# Fitting a nanobody to a plasmid stabilization protein

The site on this Hyphomicrobiales plasmid stabilization protein posed a problem of mixed chemistry: a binder had to cover helical leucines, alanines and methionines while accommodating the long, positively charged lysine and arginine side chains beside them. All structures and binding changes here were computed, and none was measured.

Target sequence: MKLTPTKPFLRDLKGLSKTDAYAVAEAMALFMREPHTRGLNFEKVTSRSGYFTIRGTYSIRVLLFQDGREDYSAVAVGNHDYIYASYFKK

Starting nanobody: QVQLQESGGGLVQPGGSLRLSCAASGFDLDDSILSWVRQAPGEGREWVSSIIGFVDFKYYADSVKGRFTIARDNVKNTLYLLMDSLKSDDTAVYYCAKGDADGDSPLDFDYWGQGTQVTVSS

In silico complex, binder last:
Amino acid sequence: MKLTPTKPFLRDLKGLSKTDAYAVAEAMALFMREPHTRGLNFEKVTSRSGYFTIRGTYSIRVLLFQDGREDYSAVAVGNHDYIYASYFKK
Amino acid sequence: QVQLQESGGGLVQPGGSLRLSCAASGFDLDDSILSWVRQAPGEGREWVSSIIGFVDFKYYADSVKGRFTIARDNVKNTLYLLMDSLKSDDTAVYYCAKGDADGDSPLDFDYWGQGTQVTVSS
Repeated sequence: MKLTPTKPFLRDLKGLSKTDAYAVAEAMALFMREPHTRGLNFEKVTSRSGYFTIRGTYSIRVLLFQDGREDYSAVAVGNHDYIYASYFKK
Repeated sequence: QVQLQESGGGLVQPGGSLRLSCAASGFDLDDSILSWVRQAPGEGREWVSSIIGFVDFKYYADSVKGRFTIARDNVKNTLYLLMDSLKSDDTAVYYCAKGDADGDSPLDFDYWGQGTQVTVSS
């Protein structure tokens, strides 16, 4: 899998604690290697075509947009409320 | 003041290898997004690879994935690009670049090195 960080994602990532940012980076690297690893919980966002999530930590999700068959952009990272409630209302 | 200085370019045969270095001063690699960008004669800039400095996340353009490796050495404050299986299409001037952590674009870099020439020719 190809995974490209976006400008909004990089801003979100910098706002996380160092521990959470490292966990997110490890999850992204694992996604590129083995995207269906059970701990990643790679799944579609209901009612948001082209959007997917993976787990960074217990409480942190990475929002992905599918640009192609094996091409994804990381477009946001944050807690559940940020990803599912706030991000899509911008 | 921020400075970036590339080295390690040269002439190499197809299938060969090179290691580019970018000596950095005036900032901590851990606080930055660092990139390699190349420009072939008569063409625009092409992004090659980046590393998010405050985590160890590396990503690559499709044209170099599996052949190039971005790396860093925080003790020497140096960014590297390890290039293997070089092709004629890799001929370019290679720049290292630093993004401001507060910048508006991950590819809109505030600081650039002088560049180092890589030529892949038989």

Residues are numbered sequentially along each chain, without an antibody numbering scheme. Of the nanobody's binding loops, CDR2 supplied most of the starting contacts, through Ile52, Phe54, Val55, Phe57 and Tyr59. Every swap was made in the binder, and each mutant was compared with the parent sequence, the best design up to that point.

## 1. Phenylalanine 57 to tryptophan

Consider phenylalanine 57 to tryptophan, which greatly worsened predicted binding. Phe57 had rested against the target's Pro5, Met28 and Met32, whereas the mutant could not be placed reliably. The larger ring may have been too bulky for this nonpolar patch, and it was dropped.

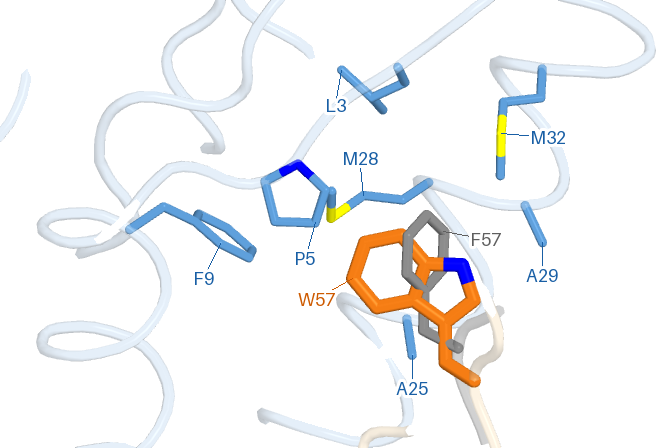
Phenylalanine 57 to tryptophan, with the old side chain gray, the new one orange, and target residues including Pro5, Met28 and Met32 blue. Only one of the repeated predictions is pictured each time, with dashes for its possible hydrogen bonds; the text counts only contacts that most of the models share.

## 2. Valine 55 to glycine, phenylalanine 57 to leucine

Here is what valine 55 to glycine with phenylalanine 57 to leucine did: it sharply lowered predicted affinity. Val55 had covered the target's Ala21, Tyr22 and Ala25, next to the binder's Phe57. No dependable complex emerged. Both swaps removed nonpolar surface, so either could have been responsible.

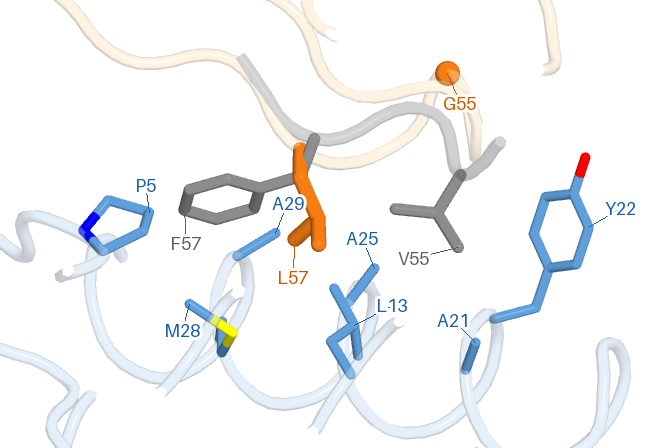
Valine 55 to glycine and phenylalanine 57 to leucine, overlaid on the earlier pose near target Tyr22, Ala25 and Met28.

## 3. Tyrosine 59 to alanine

When tyrosine 59 to alanine was introduced, modelled binding declined steeply. Tyr59 had lain against the target's Pro5, and without its ring the binder's placement became uncertain. Aromatic rings pack well on proline, and a methyl group probably could not reach it.

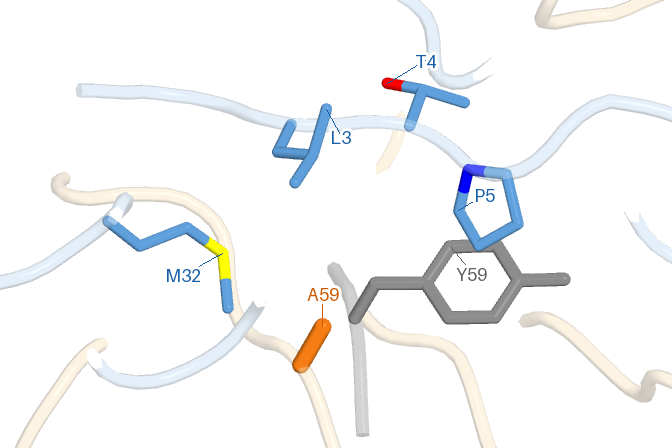
Tyrosine 59 to alanine beside target Leu3, Thr4 and Pro5.

## 4. Phenylalanine 57 to serine

Phenylalanine 57 to serine, placed in the parent sequence, shifted computed binding very unfavorably. Without the ring that had met the target's Pro5, Met28 and Met32, no credible binding mode remained. Together with the tryptophan result, this suggested a patch that preferred a nonpolar group of about phenylalanine's size.

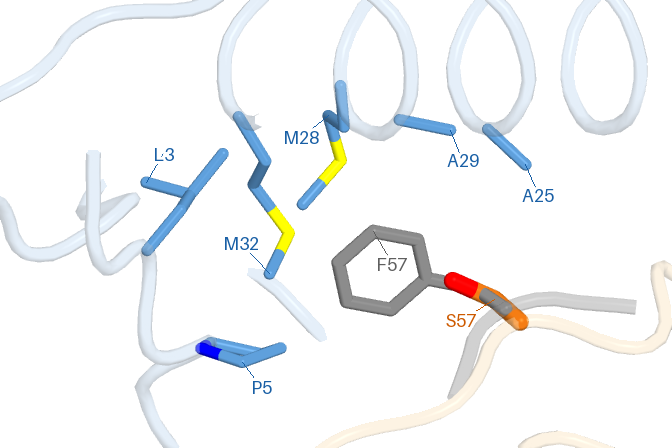
Phenylalanine 57 to serine, overlaid on the earlier pose near target Pro5, Met28 and Met32.

## 5. Serine 105 to asparagine

Serine 105 to asparagine, compared with the parent sequence, was predicted to roughly preserve affinity. In CDR3, Ser105 had grazed the target's Lys7, and Asn105 formed a backbone hydrogen bond with it. That bond may only have replaced one to water. Serine stayed.

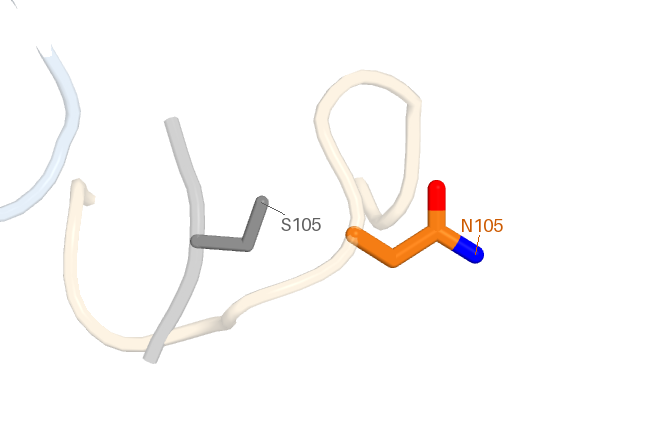
Serine 105 to asparagine, with the old binder overlaid on the new pose and no target residue near enough to draw.

## 6. Isoleucine 33 to valine

Consider isoleucine 33 to valine, which improved predicted binding. This CDR1 position touched the target's Leu10 both before and after losing a carbon, so the contacts did not explain the gain. Val33 was carried forward.

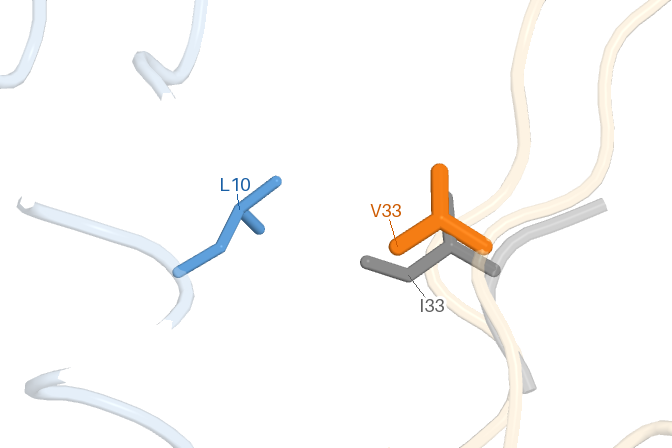
Isoleucine 33 to valine beside target Leu10.

## 7. Isoleucine 52 to tyrosine, tyrosine 59 to phenylalanine

Here is what isoleucine 52 to tyrosine with tyrosine 59 to phenylalanine did: it greatly lowered computed affinity. Both original residues had touched the target's Pro5, with Ile52 also reaching its Leu10, but the mutant had no trustworthy placement. Crowding at position 52 was plausible, though inseparable from the loss of the hydroxyl at 59.

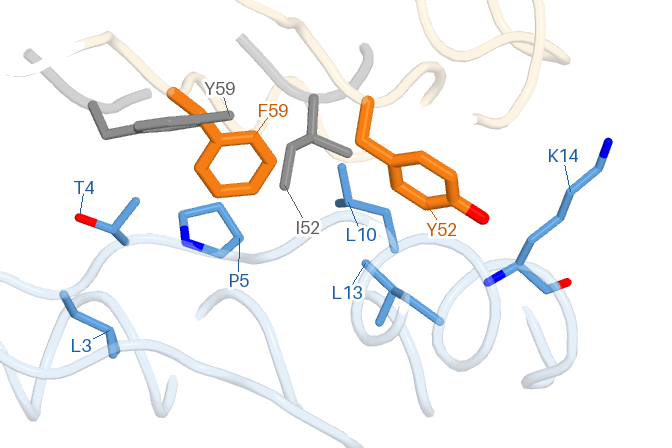
Isoleucine 52 to tyrosine and tyrosine 59 to phenylalanine near target Pro5, Leu10 and Leu13.

## 8. Isoleucine 52 to methionine, glycine 103 to tryptophan

When isoleucine 52 to methionine and glycine 103 to tryptophan were introduced, predicted binding fell sharply. Ile52 had sat against the target's Pro5 and Leu10, while Gly103 in CDR3 skimmed its Lys7. The new complex was too uncertain to interpret. Either losing a compact branched side chain or forcing bulk into the loop could have disturbed the fit.

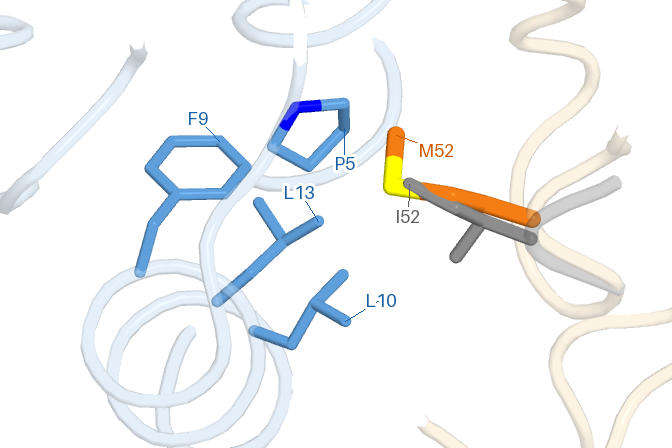
Isoleucine 52 to methionine near target Pro5, Leu10 and Leu13.

## 9. Phenylalanine 57 to arginine, tyrosine 59 to leucine

Phenylalanine 57 to arginine and tyrosine 59 to leucine, placed together in the parent sequence, made modelled binding far weaker. Between them the rings had covered the target's Pro5, Met28, Ala29 and Met32, and no reliable arrangement survived their removal. Burying a charge there would probably be costly, although arginine was not tested alone.

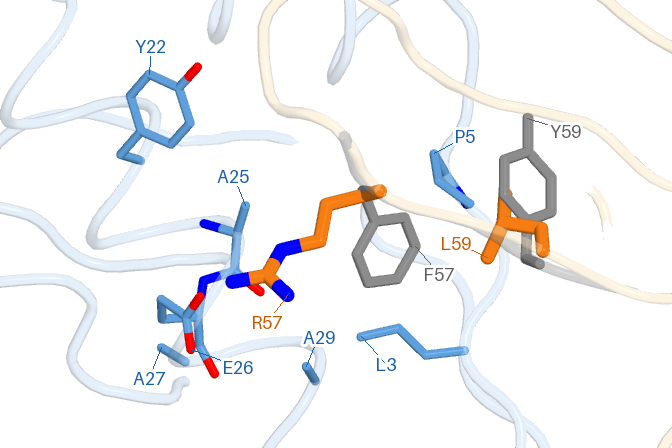
Phenylalanine 57 to arginine and tyrosine 59 to leucine, overlaid on the earlier pose near target Pro5, Ala25 and Ala29.

## 10. Tyrosine 59 to isoleucine, alanine 101 to glutamate

Tyrosine 59 to isoleucine with alanine 101 to glutamate was predicted to reduce affinity severely. Tyr59 had contacted the target's Pro5, and Ala101 in CDR3 had shared a backbone hydrogen bond with its Lys7. The mutant's position was unresolved, despite the acid added near a basic surface. Losing the ring may have sufficed, as in mutant 3.

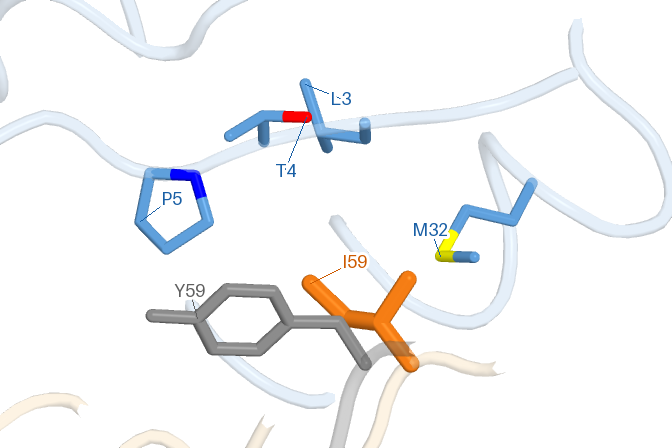
Tyrosine 59 to isoleucine near target Thr4, Pro5 and Met32.

## 11. Phenylalanine 54 to tryptophan

Consider phenylalanine 54 to tryptophan, which strengthened computed binding. Trp54 kept the packing against the target's Leu13 and Lys14, while a backbone hydrogen bond to its Tyr22 disappeared. No new partner explained the gain, but the broader ring may have covered the leucine and the lysine's hydrocarbon stem more fully. Trp54 joined Val33 in the parent sequence.

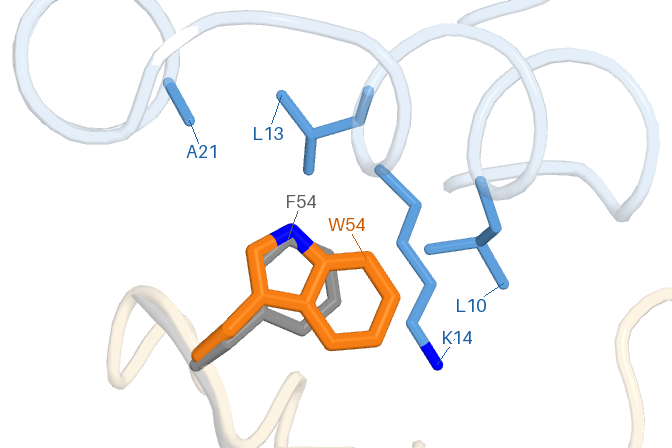
Phenylalanine 54 to tryptophan beside target Leu13 and Lys14.

## 12. Tryptophan 54 to isoleucine, glycine 103 to tyrosine

Here is what tryptophan 54 to isoleucine with glycine 103 to tyrosine did: it cut predicted affinity drastically. Position 54 traded its packing on the target's Leu13 and Lys14 for a backbone hydrogen bond to target Tyr22. Tyr103 found no lasting partner, and the binder's Asp31 lost its backbone hydrogen bond to Lys14. The missing ring was a likely cause, though replacing the glycine may also have mattered.

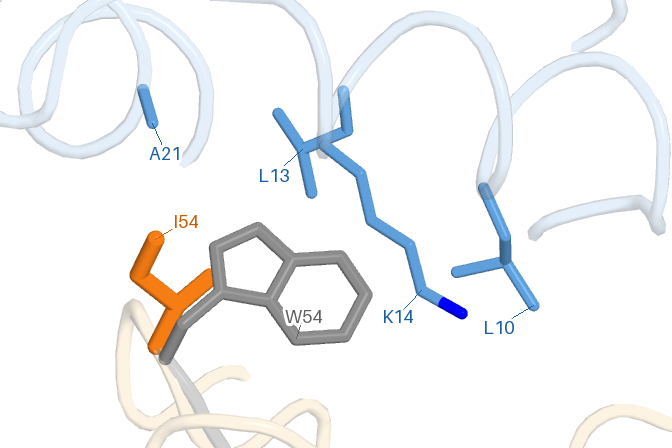
Tryptophan 54 to isoleucine near target Leu13 and Lys14.

## 13. Glycine 99 to methionine, alanine 101 to isoleucine

When glycine 99 to methionine and alanine 101 to isoleucine entered CDR3, modelled binding improved. Gly99 had lacked a stable contact, and Ala101 by then only brushed the target's Arg11. Met99 now lay against target Lys7 and Leu10, while Ile101 covered target Leu10, Arg11 and Lys14 and made a backbone hydrogen bond with Arg11. The binder's Asp100 gained a similar bond to Lys7.

The added hydrocarbon seemed to suit both the leucine and the nonpolar stems of its charged neighbors. Neither swap could be credited alone, and both were kept.

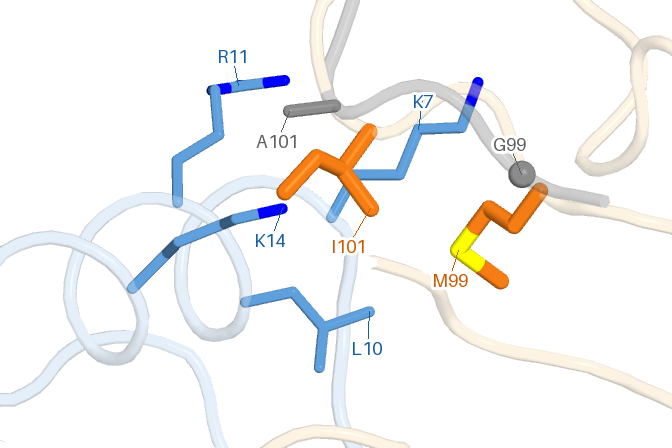
Glycine 99 to methionine and alanine 101 to isoleucine beside target Lys7, Leu10, Arg11 and Lys14.

## 14. Tryptophan 54 to phenylalanine, phenylalanine 57 to serine

Tryptophan 54 to phenylalanine and phenylalanine 57 to serine, placed in the parent sequence, shifted predicted binding unfavorably. Phe54 still met the target's Leu13 and Lys14, but Ser57 only grazed its Ala25 and left its Met28, Ala29 and Met32. Neighboring contacts rearranged, with binder Tyr59 reaching Met32, without making up the loss. Unlike mutant 4, this one retained a defined pose, perhaps supported by the swaps adopted since.

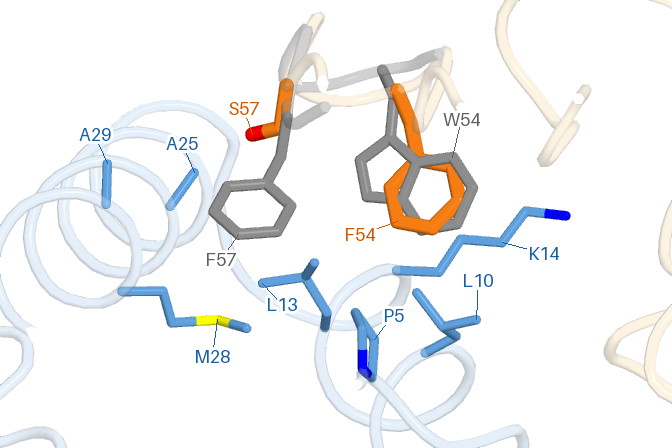
Tryptophan 54 to phenylalanine and phenylalanine 57 to serine near target Leu13, Lys14, Ala25 and Met28.

## 15. Tryptophan 54 to phenylalanine, methionine 99 to leucine

Tryptophan 54 to phenylalanine with methionine 99 to leucine was predicted to reduce affinity. Position 54 kept its partners, and binder Val55 picked up the target's Leu13. Leu99 held on to target Lys7 but no longer reached Leu10. Leucine's shorter reach may have contributed, although undoing the favorable tryptophan swap could also account for the decline.

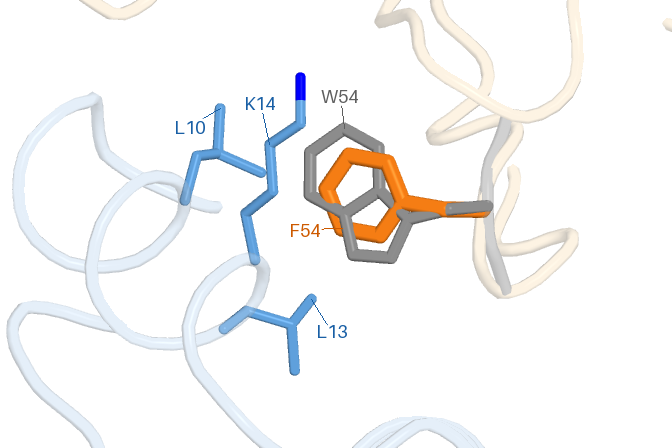
Tryptophan 54 to phenylalanine beside target Leu10, Leu13 and Lys14.

## 16. Aspartate 102 to glycine, aspartate 108 to asparagine

Consider aspartate 102 to glycine with aspartate 108 to asparagine, which left computed binding about the same. Before and after, these CDR3 positions only skirted the target's Arg11 and Lys7, respectively. Their negative charges apparently added little, and the parent sequence was retained.

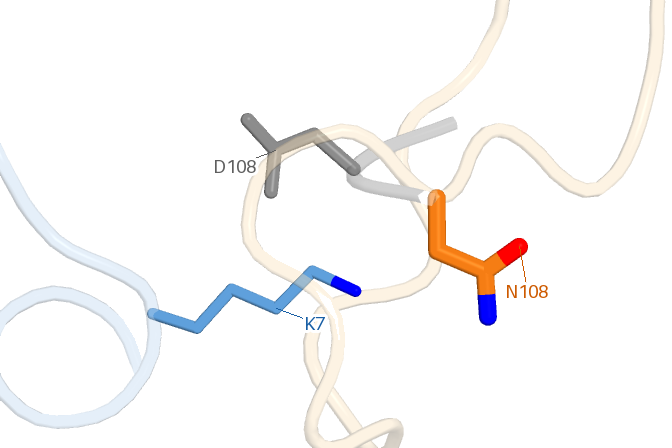
Aspartate 108 to asparagine near target Lys7.

## 17. Aspartate 100 to tryptophan, isoleucine 101 to serine

Here is what aspartate 100 to tryptophan with isoleucine 101 to serine did: it lowered predicted affinity. Trp100 took over Ile101's packing against the target's Leu10, Arg11 and Lys14, while Ser101 scarcely reached Arg11. The backbone hydrogen bonds from these positions to target Lys7 and Arg11 were gone. Covering the same residues from a different position seemed an incomplete substitute.

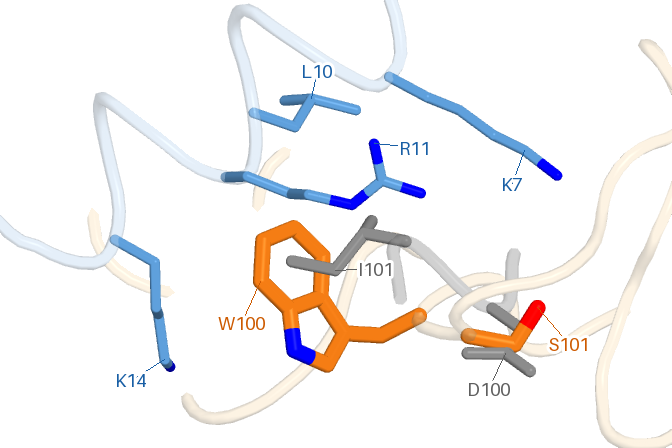
Aspartate 100 to tryptophan and isoleucine 101 to serine near target Lys7, Leu10, Arg11 and Lys14.

## 18. Isoleucine 52 to leucine

When isoleucine 52 to leucine was introduced, modelled binding declined. Ile52 had spanned the target's Pro5, Leu10 and Leu13, whereas Leu52 reached only Leu10. Binder Phe57 also lost touch with target Ala29. Because leucine and isoleucine are isomers, the position of the branch probably mattered.

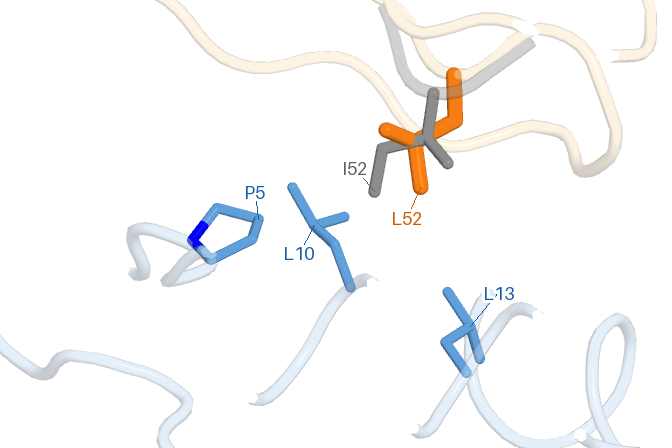
Isoleucine 52 to leucine beside target Pro5, Leu10 and Leu13.

## 19. Leucine 107 to tyrosine

Leucine 107 to tyrosine, placed in the parent sequence, left predicted binding roughly where it was. This CDR3 position's backbone hydrogen bond with the target's Lys7 gave way to a glancing contact, and binder Ile101 stopped packing against target Arg11. The contacts did not show why these losses cost so little. The swap was not adopted.

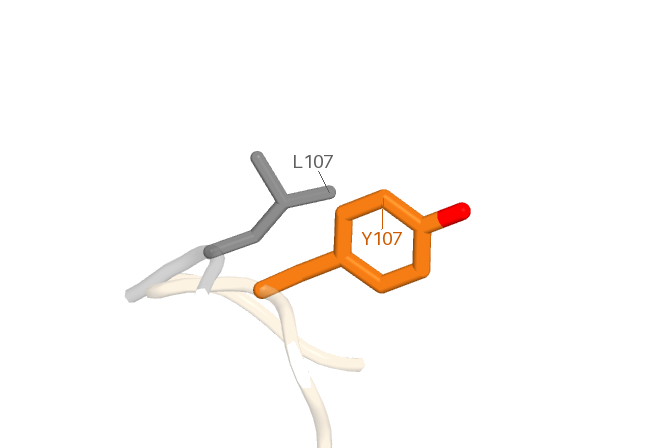
Leucine 107 to tyrosine, with no target residue close enough to draw.

## The resulting design and the target's preferences

The best design was mutant 13, which carried Val33, Trp54, Met99 and Ile101. Its interface was confidently modelled, and its predicted binding was far better than the starting nanobody's.

Final sequence: QVQLQESGGGLVQPGGSLRLSCAASGFDLDDSVLSWVRQAPGEGREWVSSIIGWVDFKYYADSVKGRFTIARDNVKNTLYLLMDSLKSDDTAVYYCAKMDIDGDSPLDFDYWGQGTQVTVSS

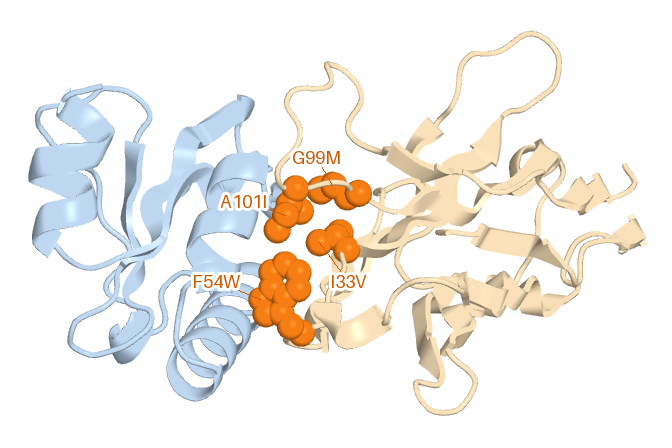
The whole final complex, with the target pale blue, the binder pale orange, and side chains that differ from the start as orange spheres.

The predictions favored a closely fitted nonpolar surface on CDR2. Binder Ile52 suited the target's Pro5, Leu10 and Leu13, Trp54 its Leu13 and Lys14, and Phe57 its Ala25, Met28, Ala29 and Met32. Tyr59 supplied a ring against target Pro5, while Val55, never changed alone, covered target Ala21, Tyr22 and Ala25. Around the target's Leu10, the predictions preferred a compact valine at binder position 33 and the pairing of a long methionine at 99 with a branched isoleucine at 101, accompanied by backbone hydrogen bonds to target Lys7 and Arg11.

The predictions argued against a much smaller or larger residue at binder position 57, removing the ring at 59, shrinking the one at 54, or moving the branch at 52. Aromatics at 103 were suspect, though tested only alongside other swaps. Changes at the peripheral positions 102, 105, 107 and 108 made little difference. Despite the site's positive charges, the computed gains came with nonpolar side chains fitted against its leucines and, probably, the hydrocarbon stems of its lysines and arginine.